# Designing an antibody Fv against a HypC/HybG/HupF family chaperone

The target is a bacterial hydrogenase formation chaperone of the HypC/HybG/HupF family.

Target sequence: MCLAVPCKVIEIEGRHALVEGAGHRRQVETLLLKNKDVRVGDYLLVHEELAITILPTDEALRILKMIESLSELPGVH

Starting Fv, numbered sequentially along each chain: VH: QVQLQESGPGLVKPSETLSLTCTVSGFSSSLSTVSWIRQPPGKGLEWIGYILNSGRTNFHSPLKSRVTISVDTSKNQFSLKLSSVTAADTAVYYCAKPPRYTEGRYRYGDGFAYWGQGTLVTVSS VL: DIQMTQSPSSLSASVGDRVTITCRASENIDNDLAWYQQKQGKAPKLLLYAADNLADGVPSRFSGSGSGTDYTLTISSLQPEDFATYFCQHSYDSSYTFGQGTKLEIK

Computed backbone of the complex, before any changes:
């Protein structure tokens, strides 16, 4: 499975969203989220600038914590 | 208020490159996505393309080989270059963007809520 | 690319008439459709998005309907200021295609 990252929605602009994840802001395509209501403050699962789904906040934060912990371990990729 | 302003030469010779700039103002601290759209005199609207700040582009397929779009995010300036122009490229050129929401929610299914005034580019010897 | 076909290409109507303009997509666009009004010499103005959502500041006499490939714009009681050309536009895939336009003339 390619590594997908939870990102928080900061702004919505048409079918694009400005999201923040791992300290970085970026624009993502929301094409796969058609017919889903997206709110500022939601967490999206993002892969290569494409939003895949909306995550519950508690799950998104758990995943982000896990990713952060792995990056702090010596020799772990 | 969000404002868009197109600028560039109004006359371009055949076979040369058309070059326009769109400046976006009146927004707070976000990155914007701007589309370029053109309208030949007396005819319909043709979407040209956009670029994301990551460099990801989407272009209208028939124009793709001749179109370059770039963004200077520090100046909120979007540039359009269209190479190898002919008389068929004579048009009013617009930049346009959808609405931006920093709170609440937005339904999927955008429209271009903000447009520049347009600039006529004539391709003529 | 998805093709957008509007009909009619032009029509004439009287103040107070109910007017309907149609837009057909060459494939399903799942309500990802906008309608624009353009007066001569001006940039287009967004009327509706997502097929049936009224844009800010647009009079309630404008409405949209449809699904799949077939969509309509309705003006319930035509006003003199509604003389314009109307365009539909999809945003379903990575491209954005406009219909060829419908010119509305008011008698």
């Amino acid at each position: 499975m390619c590594l997908a990252v939870p990102c928080k929605v900061i702004e919505i602009e048409g079918r694009h969203a400005l999201v923040e994840g791992a300290g970085h802001r970026r624009q993502v395509e929301t094409l796969l989220l058609k017919n889903k209501d997206v709110r500022v403050g939601d967490y999206l699962l993002v892969h290569e600038e494409l939003a895949i789904t909306i995550l519950p906040t508690d799950e998104a934060l758990r995943i982000l914590k896990m990713i952060e912990s792995l990056s702090e371990l010596p020799g772990v990729h | 208020q969000v404002q868009l302003q197109e600028s560039g030469p109004g006359l371009v010779k055949p076979s040369e490159t058309l070059s326009l700039t769109c400046t976006v103002s009146g927004f707070s601290s976000s990155l914007s996505t701007v589309s370029w759209i053109r309208q030949p005199p007396g005819k319909g609207l043709e979407w040209i393309g956009y670029i994301l700040n990551s460099g990801r582009t989407n272009f209208h397929s028939p124009l793709k080989s001749r179109v370059t779009i770039s963004v200077d995010t520090s100046k909120n300036q979007f540039s359009l270059k269209l190479s190898s122009v002919t008389a068929a490229d004579t048009a009013v050129y617009y930049c346009a963007k959808p609405p931006r929401y920093t709170e609440g929610r937005y339904r999927y299914g955008d429209g271009f809520a903000y447009w520049g005034q347009g600039t006529l580019v004539t391709v003529s010897s | 690319d998805i093709q957008m076909t509007q009909s009619p290409s032009s029509l004439s109507a009287s103040v107070g008439d109910r007017v309907t303009i149609t837009c057909r997509a060459s494939e399903n666009i799942d309500n990802d459709l906008a309608w624009y009004q353009q007066k001569q010499g001006k940039a287009p103005k967004l009327l509706l998005y997502a097929a049936d959502n009224l844009a800010d500041g647009v009079p309630s006499r404008f409405s949209g309907s449809g699904s799949g490939t077939d969509y309509t714009l309705t003006i319930s009681s035509l006003q003199p200021e509604d003389f314009a050309t109307y365009f539909c536009q999809h945003s379903y895939d990575s491209s954005y295609t406009f219909g060829q336009g419908t010119k509305l003339e008011i008698k």

All structures and binding changes described here are computed predictions, not experimental observations.

## Round 1: heavy leucine 52 to asparagine, arginine 56 to tyrosine, arginine 107 to histidine; light tyrosine 92 to phenylalanine

In the starting design, our first template, heavy Leu52 rests against target His16 and Gln27. Heavy Arg56 grazes target Glu29 and Glu49, heavy Arg107 has no steady partner, and light Tyr92 contacts target Lys34.

These mutations produce weaker predicted binding, so the template stays. The variant has no reliable pose, but a polar amide may be a poor substitute for leucine's packing surface.

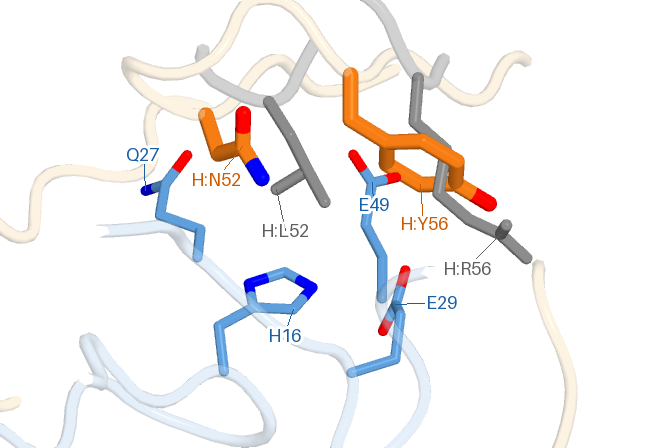
Heavy leucine 52 to asparagine and arginine 56 to tyrosine, overlaid on the template's pose near target His16, Gln27, Glu29 and Glu49, with old side chains gray, new ones orange and target residues blue. Only one of the repeated predictions is pictured each time, with dashes for its possible hydrogen bonds; the text goes by what most predictions agree on, which may be fewer bonds.

## Round 2: heavy leucine 31 to tyrosine, leucine 52 to isoleucine, arginine 107 to lysine

Both heavy leucines lie against target Gln27, while heavy Arg107 makes no lasting contact.

We flag this variant as probably indistinguishable from the template, which stays. Heavy Tyr31 reaches target Leu18 as well as Gln27, and heavy Ile52 keeps leucine's contacts, suggesting that both sites tolerate other hydrophobic shapes.

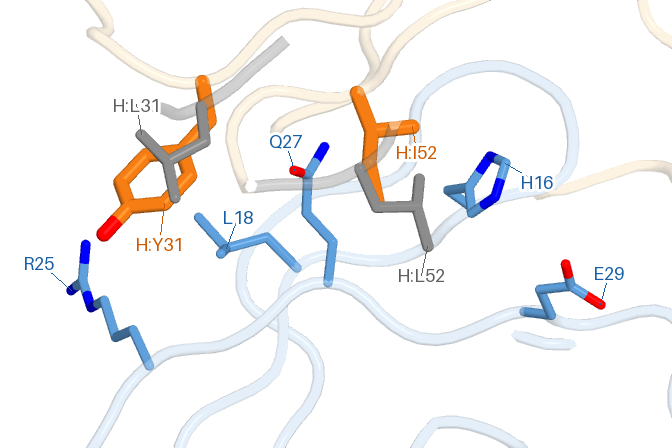
Heavy leucine 31 to tyrosine and leucine 52 to isoleucine, beside target His16, Leu18 and Gln27.

## Round 3: heavy serine 32 to methionine, threonine 33 to tyrosine, proline 98 to isoleucine; light serine 94 to tyrosine

Heavy Ser32, Thr33 and Pro98 all contact target Glu13, and the backbone of light Ser94 hydrogen-bonds to target Arg15.

Predicted affinity falls relative to the template, and the mutations are dropped. No dependable structure emerges. Every replacement is bulkier, so crowding is a plausible cause.

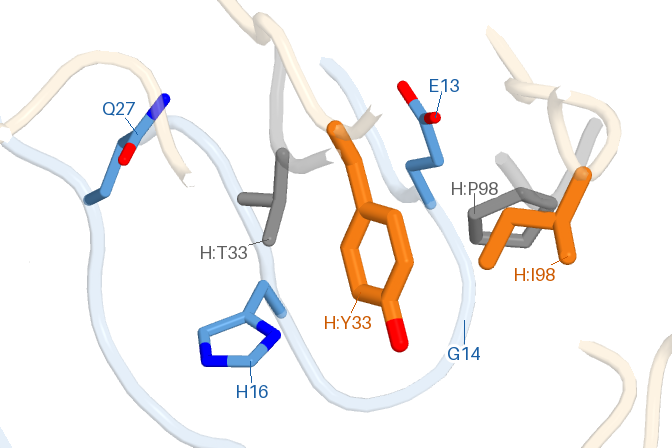
Heavy threonine 33 to tyrosine and proline 98 to isoleucine, near target Glu13, Gly14 and His16.

## Round 4: heavy tyrosine 50 to phenylalanine; light tyrosine 92 to arginine

Heavy Tyr50 hydrogen-bonds to target Arg15, His16 and Glu29. Light Tyr92 holds target Lys34 by packing and a backbone bond.

The variant will presumably bind on par with the template, which is retained. Heavy Phe50, lacking the hydroxyl, loses steady contact, and light Arg92 puts a like charge beside target Lys34. A new backbone bond between heavy Pro99 and target Gly14 may compensate, but the contacts do not fully explain the tie.

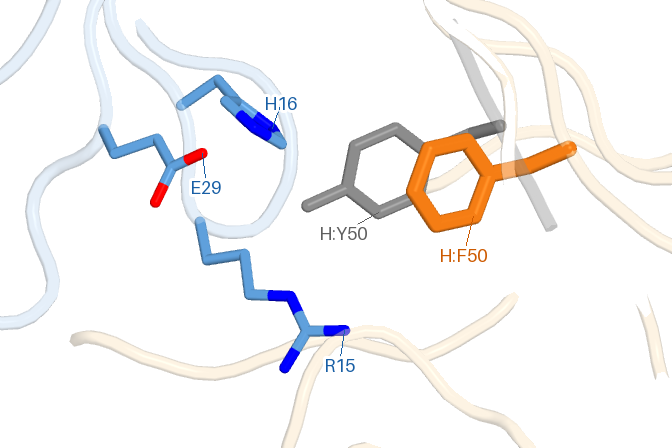
Heavy tyrosine 50 to phenylalanine, with target Arg15, His16 and Glu29.

## Round 5: heavy proline 99 to isoleucine, tyrosine 101 to phenylalanine, aspartate 110 to serine

Heavy Pro99 and Asp110 only brush the target around Gly14. Heavy Tyr101 pairs backbone to backbone with target Ile12.

In a word, the prediction is neutral, and the template stands. Heavy Phe101 keeps the pairing and leans on target Ile12, heavy Ile99 pairs with target Gly14, and heavy Ser110 remains peripheral. Main-chain bonding may explain the tolerance for these side chains.

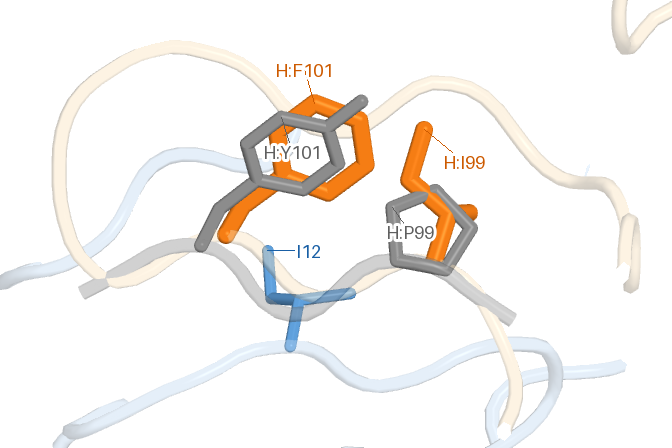
Heavy tyrosine 101 to phenylalanine and proline 99 to isoleucine, beside target Ile12.

## Round 6: heavy leucine 31 to phenylalanine, arginine 56 to histidine, proline 98 to aspartate, aspartate 110 to serine

Heavy Leu31 meets target Gln27, and heavy Pro98 covers target Glu13 and Gly14. Heavy Arg56 and Asp110 make only glancing contact.

We would expect weaker binding than the template's, so nothing carries forward. The pose is uncertain, though heavy Asp98 could repel target Glu13.

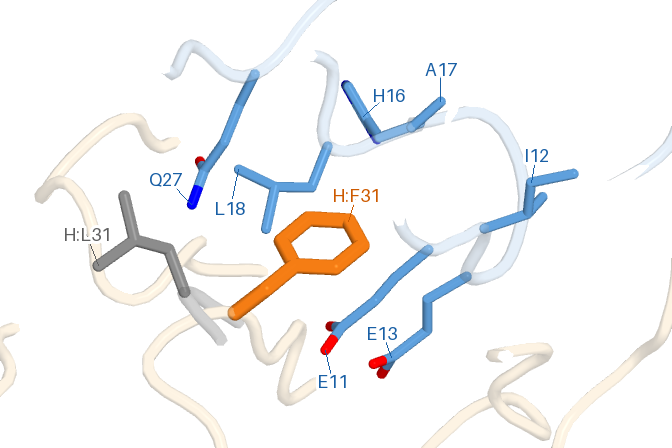
Heavy leucine 31 to phenylalanine, among target Glu13, His16, Leu18 and Gln27.

## Round 7: heavy tyrosine 106 to histidine; light serine 91 to aspartate

Heavy Tyr106 sits against target Ile12 and Gly14 and pairs with the backbone of target Val38. Light Ser91 offers its backbone to target Arg15.

These mutations leave predicted binding about the same and are not kept. The contacts survive, and heavy His106 adds a hydrogen bond to target Gly14. A smaller ring apparently serves here.

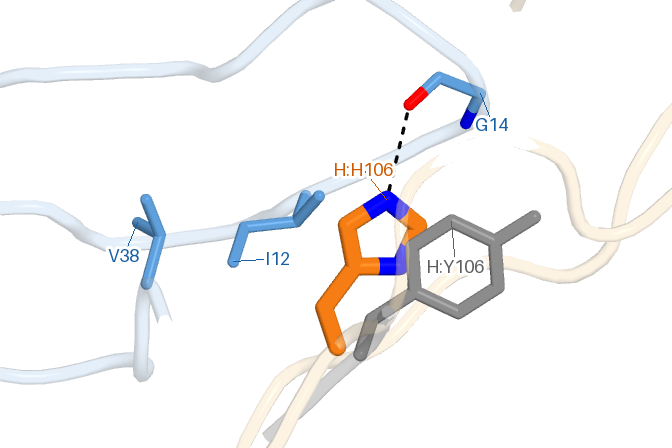
Heavy tyrosine 106 to histidine, with target Ile12, Gly14 and Val38.

## Round 8: heavy leucine 52 to aspartate, tyrosine 101 to glycine, tyrosine 108 to histidine, aspartate 110 to asparagine

Heavy Leu52 contacts target His16 and Gln27, and heavy Tyr101 pairs with target Ile12. Heavy Tyr108 nestles among target Arg15, Thr30, Leu31 and Lys34, while heavy Asp110 skims target Gly14.

We flag this one as probably far looser than the template, which stays. It cannot be placed confidently. Charge at heavy position 52 may spoil packing, and glycine may make CDR-H3 too flexible, but neither effect is isolated.

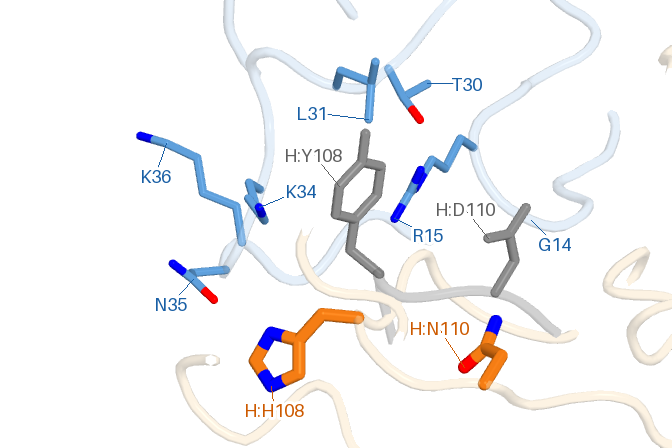
Heavy tyrosine 108 to histidine and aspartate 110 to asparagine, near target Gly14, Arg15, Leu31 and Lys34.

## Round 9: heavy threonine 33 to valine, serine 54 to asparagine

Heavy Thr33 touches target His16 and hydrogen-bonds to target Gln27 and, through its backbone, Glu13. Heavy Ser54 bonds to target Glu49.

Predicted affinity rises, and this variant becomes the template. Heavy Val33 keeps the backbone bond and fits against target Glu13 and His16, while heavy Asn54 bonds to target Gln27. Valine offers a nonpolar surface without added bulk, and asparagine may take over threonine's bond to the glutamine. Either or both could account for the gain.

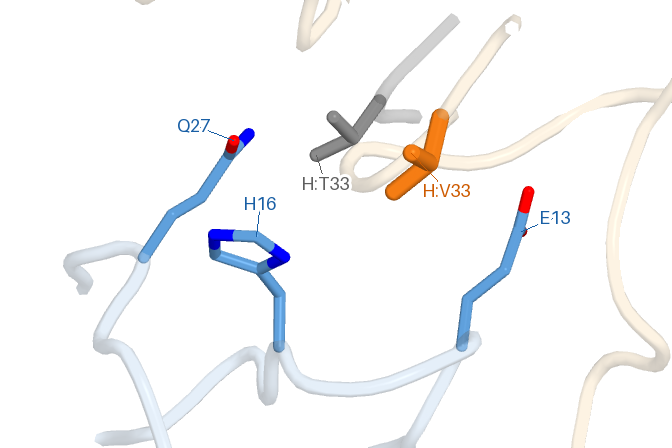
Heavy threonine 33 to valine, with target Glu13, His16 and Gln27.

## Round 10: heavy lysine 97 to arginine, tyrosine 108 to glutamine

Heavy Lys97 forms a salt bridge with target Glu13, and heavy Tyr108 lies against target Leu31 and Lys34.

The variant will presumably bind far more weakly than the template and is set aside. Without a trustworthy pose the cause is unclear; the pair may fit poorly within this version of CDR-H3.

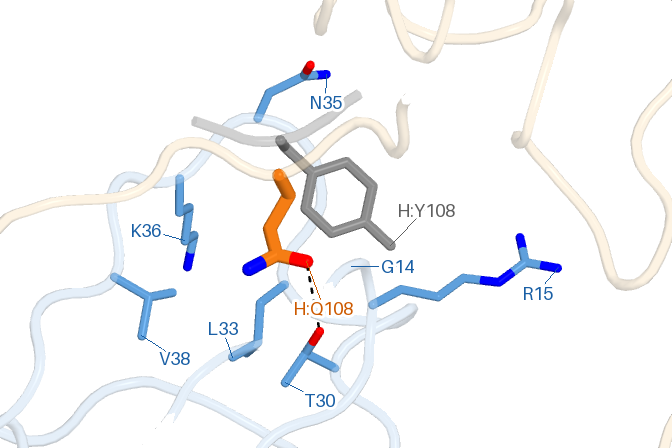
Heavy tyrosine 108 to glutamine, near target Arg15, Thr30 and Leu33.

## Round 11: heavy serine 32 to leucine, asparagine 53 to tyrosine; light serine 91 to histidine

Heavy Ser32 grazes target Glu13, heavy Asn53 hydrogen-bonds to target Gln27, and the light Ser91 backbone bonds to target Arg15.

In short, the prediction is much worse, and the template holds. No reliable complex is available, but larger side chains may crowd these close polar contacts.

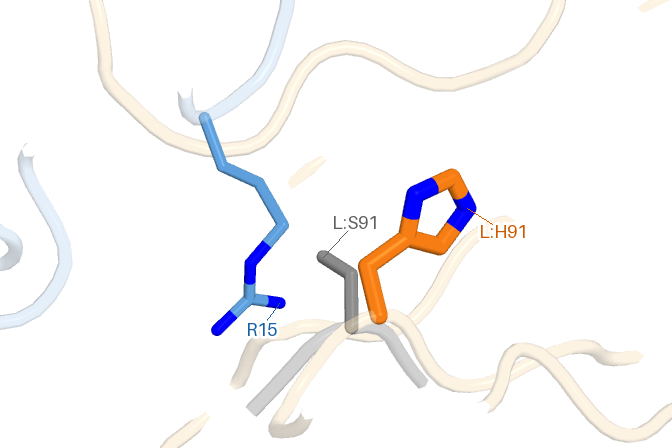
Light serine 91 to histidine, beside target Arg15.

## Round 12: heavy lysine 97 to arginine, proline 98 to serine, arginine 100 to asparagine

Heavy Lys97 and Arg100 form salt bridges with target Glu13 and Glu11, respectively. Heavy Pro98 rests on target Glu13 and Gly14.

We would expect stronger binding than the template's, and all three mutations carry forward. Heavy Arg97 keeps its bridge, heavy Ser98 makes only faint contact, and heavy Asn100 hydrogen-bonds to both glutamates. The backbones of heavy Ser30 and Leu31 now bond to target Glu11, perhaps because the shorter asparagine leaves room. Arginine at heavy position 97, also present in round 10, is evidently acceptable in this setting.

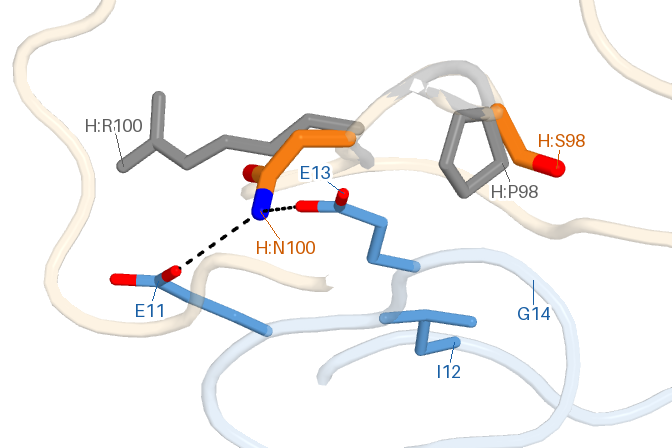
Heavy arginine 100 to asparagine and proline 98 to serine, with target Glu11, Glu13 and Gly14.

## Round 13: heavy proline 99 to lysine, tyrosine 108 to glutamine, aspartate 110 to glutamate; light serine 94 to threonine

Heavy Tyr108 presses against target Arg15, Leu31 and Lys34. Heavy Pro99 skims target Ile12 through Gly14, light Ser94 brushes target Arg15, and heavy Asp110 has no steady partner.

These mutations produce tighter predicted binding and enter the template. Heavy Gln108 hydrogen-bonds to the backbone of target Leu33, and the light Thr94 backbone bonds to target Arg15. Heavy Lys99 and Glu110 add no contacts. The new bonds may help, but the same glutamine accompanies a large predicted loss in round 10, so its value probably depends on its neighbors.

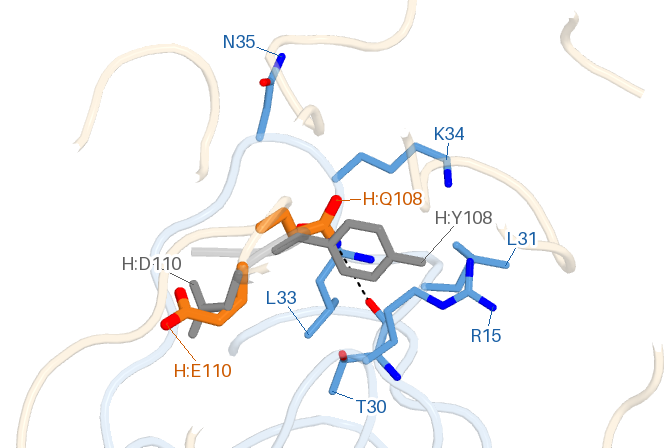
Heavy tyrosine 108 to glutamine and aspartate 110 to glutamate, near target Arg15, Leu33 and Lys34.

## Round 14: heavy threonine 102 to valine; light aspartate 93 to threonine

Heavy Thr102 lies against target Glu11, and the light Asp93 backbone bonds to target Arg15.

We flag this variant as probably looser than the template and discard it. Both contacts persist, but hydrogen bonds to target Leu33, Lys34 and Asn35 give way to salt bridges with target Lys36. Removing an acid may alter how this basic loop is held, though the valine could also contribute.

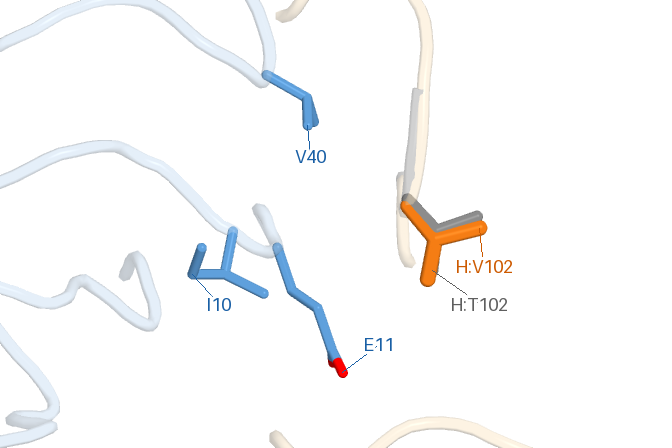
Heavy threonine 102 to valine, with target Ile10, Glu11 and Val40.

## Round 15: heavy valine 33 to threonine, tyrosine 101 to alanine, glutamate 103 to aspartate

Heavy Val33 fits against target Glu13 and His16, heavy Tyr101 pairs with target Ile12, and heavy Glu103 grazes target Val40.

Predicted affinity drops sharply, and the template is unchanged. Heavy Thr33 trades packing for a hydrogen bond to target Glu13, and CDR-H1 loses its backbone bonds to target Glu11. Heavy Ala101 and Asp103 keep the old contacts. The cost may lie in lost valine packing or in a loop no longer supported by the ring.

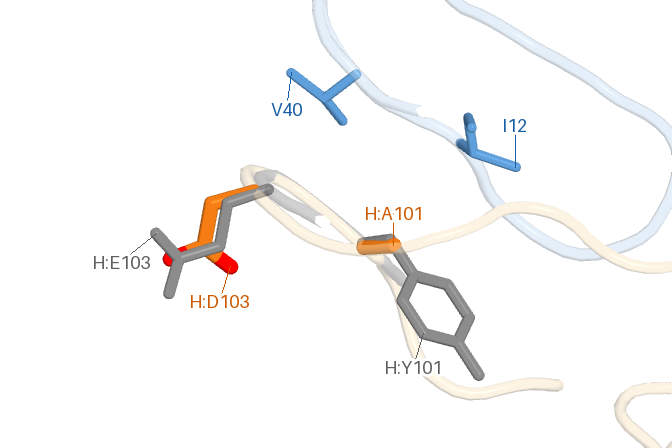
Heavy tyrosine 101 to alanine and glutamate 103 to aspartate, beside target Ile12 and Val40.

## Round 16: heavy arginine 56 to tyrosine, serine 98 to threonine, arginine 105 to lysine, tyrosine 106 to alanine

Heavy Arg56 touches target Glu49, heavy Ser98 skims target Glu13 and Gly14, and heavy Arg105 forms a salt bridge with target Asp37. Heavy Tyr106 contacts target Ile12, Gly14 and Val38.

The variant will presumably bind far more weakly than the template and is dropped. Its pose is unresolved. Losing the ring at heavy position 106, which histidine preserves in round 7, is one plausible cause.

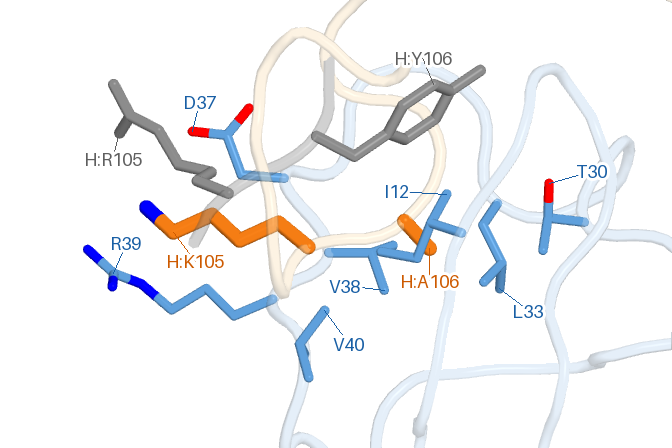
Heavy tyrosine 106 to alanine and arginine 105 to lysine, overlaid on the template's pose near target Ile12, Asp37, Val38 and Arg39.

## Round 17: heavy arginine 56 to threonine; light aspartate 93 to valine

Heavy Arg56 rests on target Glu49, and light Asp93 bonds through its backbone to target Arg15.

Summed up, the prediction is much worse, so the template remains. Heavy Thr56 loses steady contact. Light Val93 keeps its bond, but hydrogen bonds to target Glu29, Leu33 and Lys34 disappear. Each mutation removes a charge complementary to the nearby target surface, which may explain the loss.

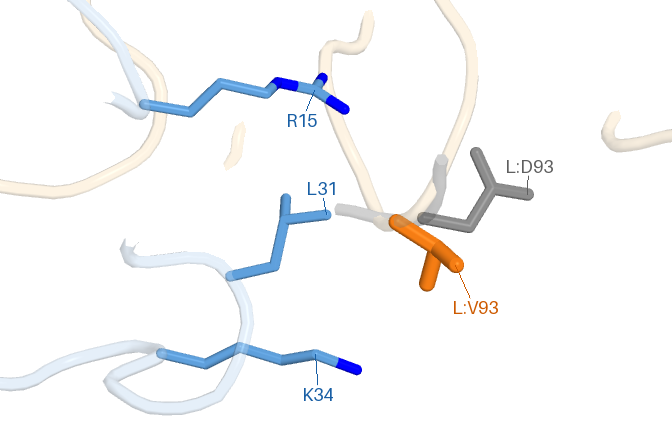
Light aspartate 93 to valine, with target Arg15, Leu31 and Lys34.

## The final design

The best design is the template from round 13: VH: QVQLQESGPGLVKPSETLSLTCTVSGFSSSLSVVSWIRQPPGKGLEWIGYILNNGRTNFHSPLKSRVTISVDTSKNQFSLKLSSVTAADTAVYYCARSKNYTEGRYRQGEGFAYWGQGTLVTVSS VL: DIQMTQSPSSLSASVGDRVTITCRASENIDNDLAWYQQKQGKAPKLLLYAADNLADGVPSRFSGSGSGTDYTLTISSLQPEDFATYFCQHSYDTSYTFGQGTKLEIK

It carries heavy Val33, Asn54, Arg97, Ser98, Lys99, Asn100, Gln108 and Glu110, plus light Thr94. Its predicted binding is far better than the starting design's, with moderate confidence in the modelled interface.

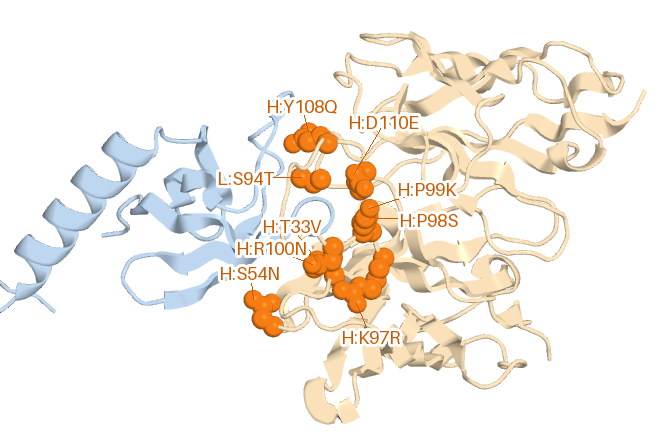
The final complex, with the target pale blue, the binder pale orange and side chains that differ from the start as orange spheres.

## What this target wants

Along target Glu11 to Gly14, the predictions favor a positive residue at heavy position 97 and a compact hydrogen-bonding one at 100. Around target His16 and Gln27, they favor hydrophobic side chains at heavy 31, 33 and 52, with a small one at 33, and amides at heavy 53 and 54.

Heavy 101, 104 and 106 anchor CDR-H3 by backbone pairing, and rings at 101 and 106 appear worth keeping. Light 91 to 94 and 96 hold target Arg15 and Lys34, largely through backbone bonds. Heavy Gln108 can engage target Leu33, given suitable neighbors.

The predictions disfavor combinations that add much bulk near target Glu13, put acids at heavy 52 or 98, or replace heavy Arg56 or light Asp93. Because every round changes several residues, each preference is an inference from combinations and may not hold for a mutation made alone.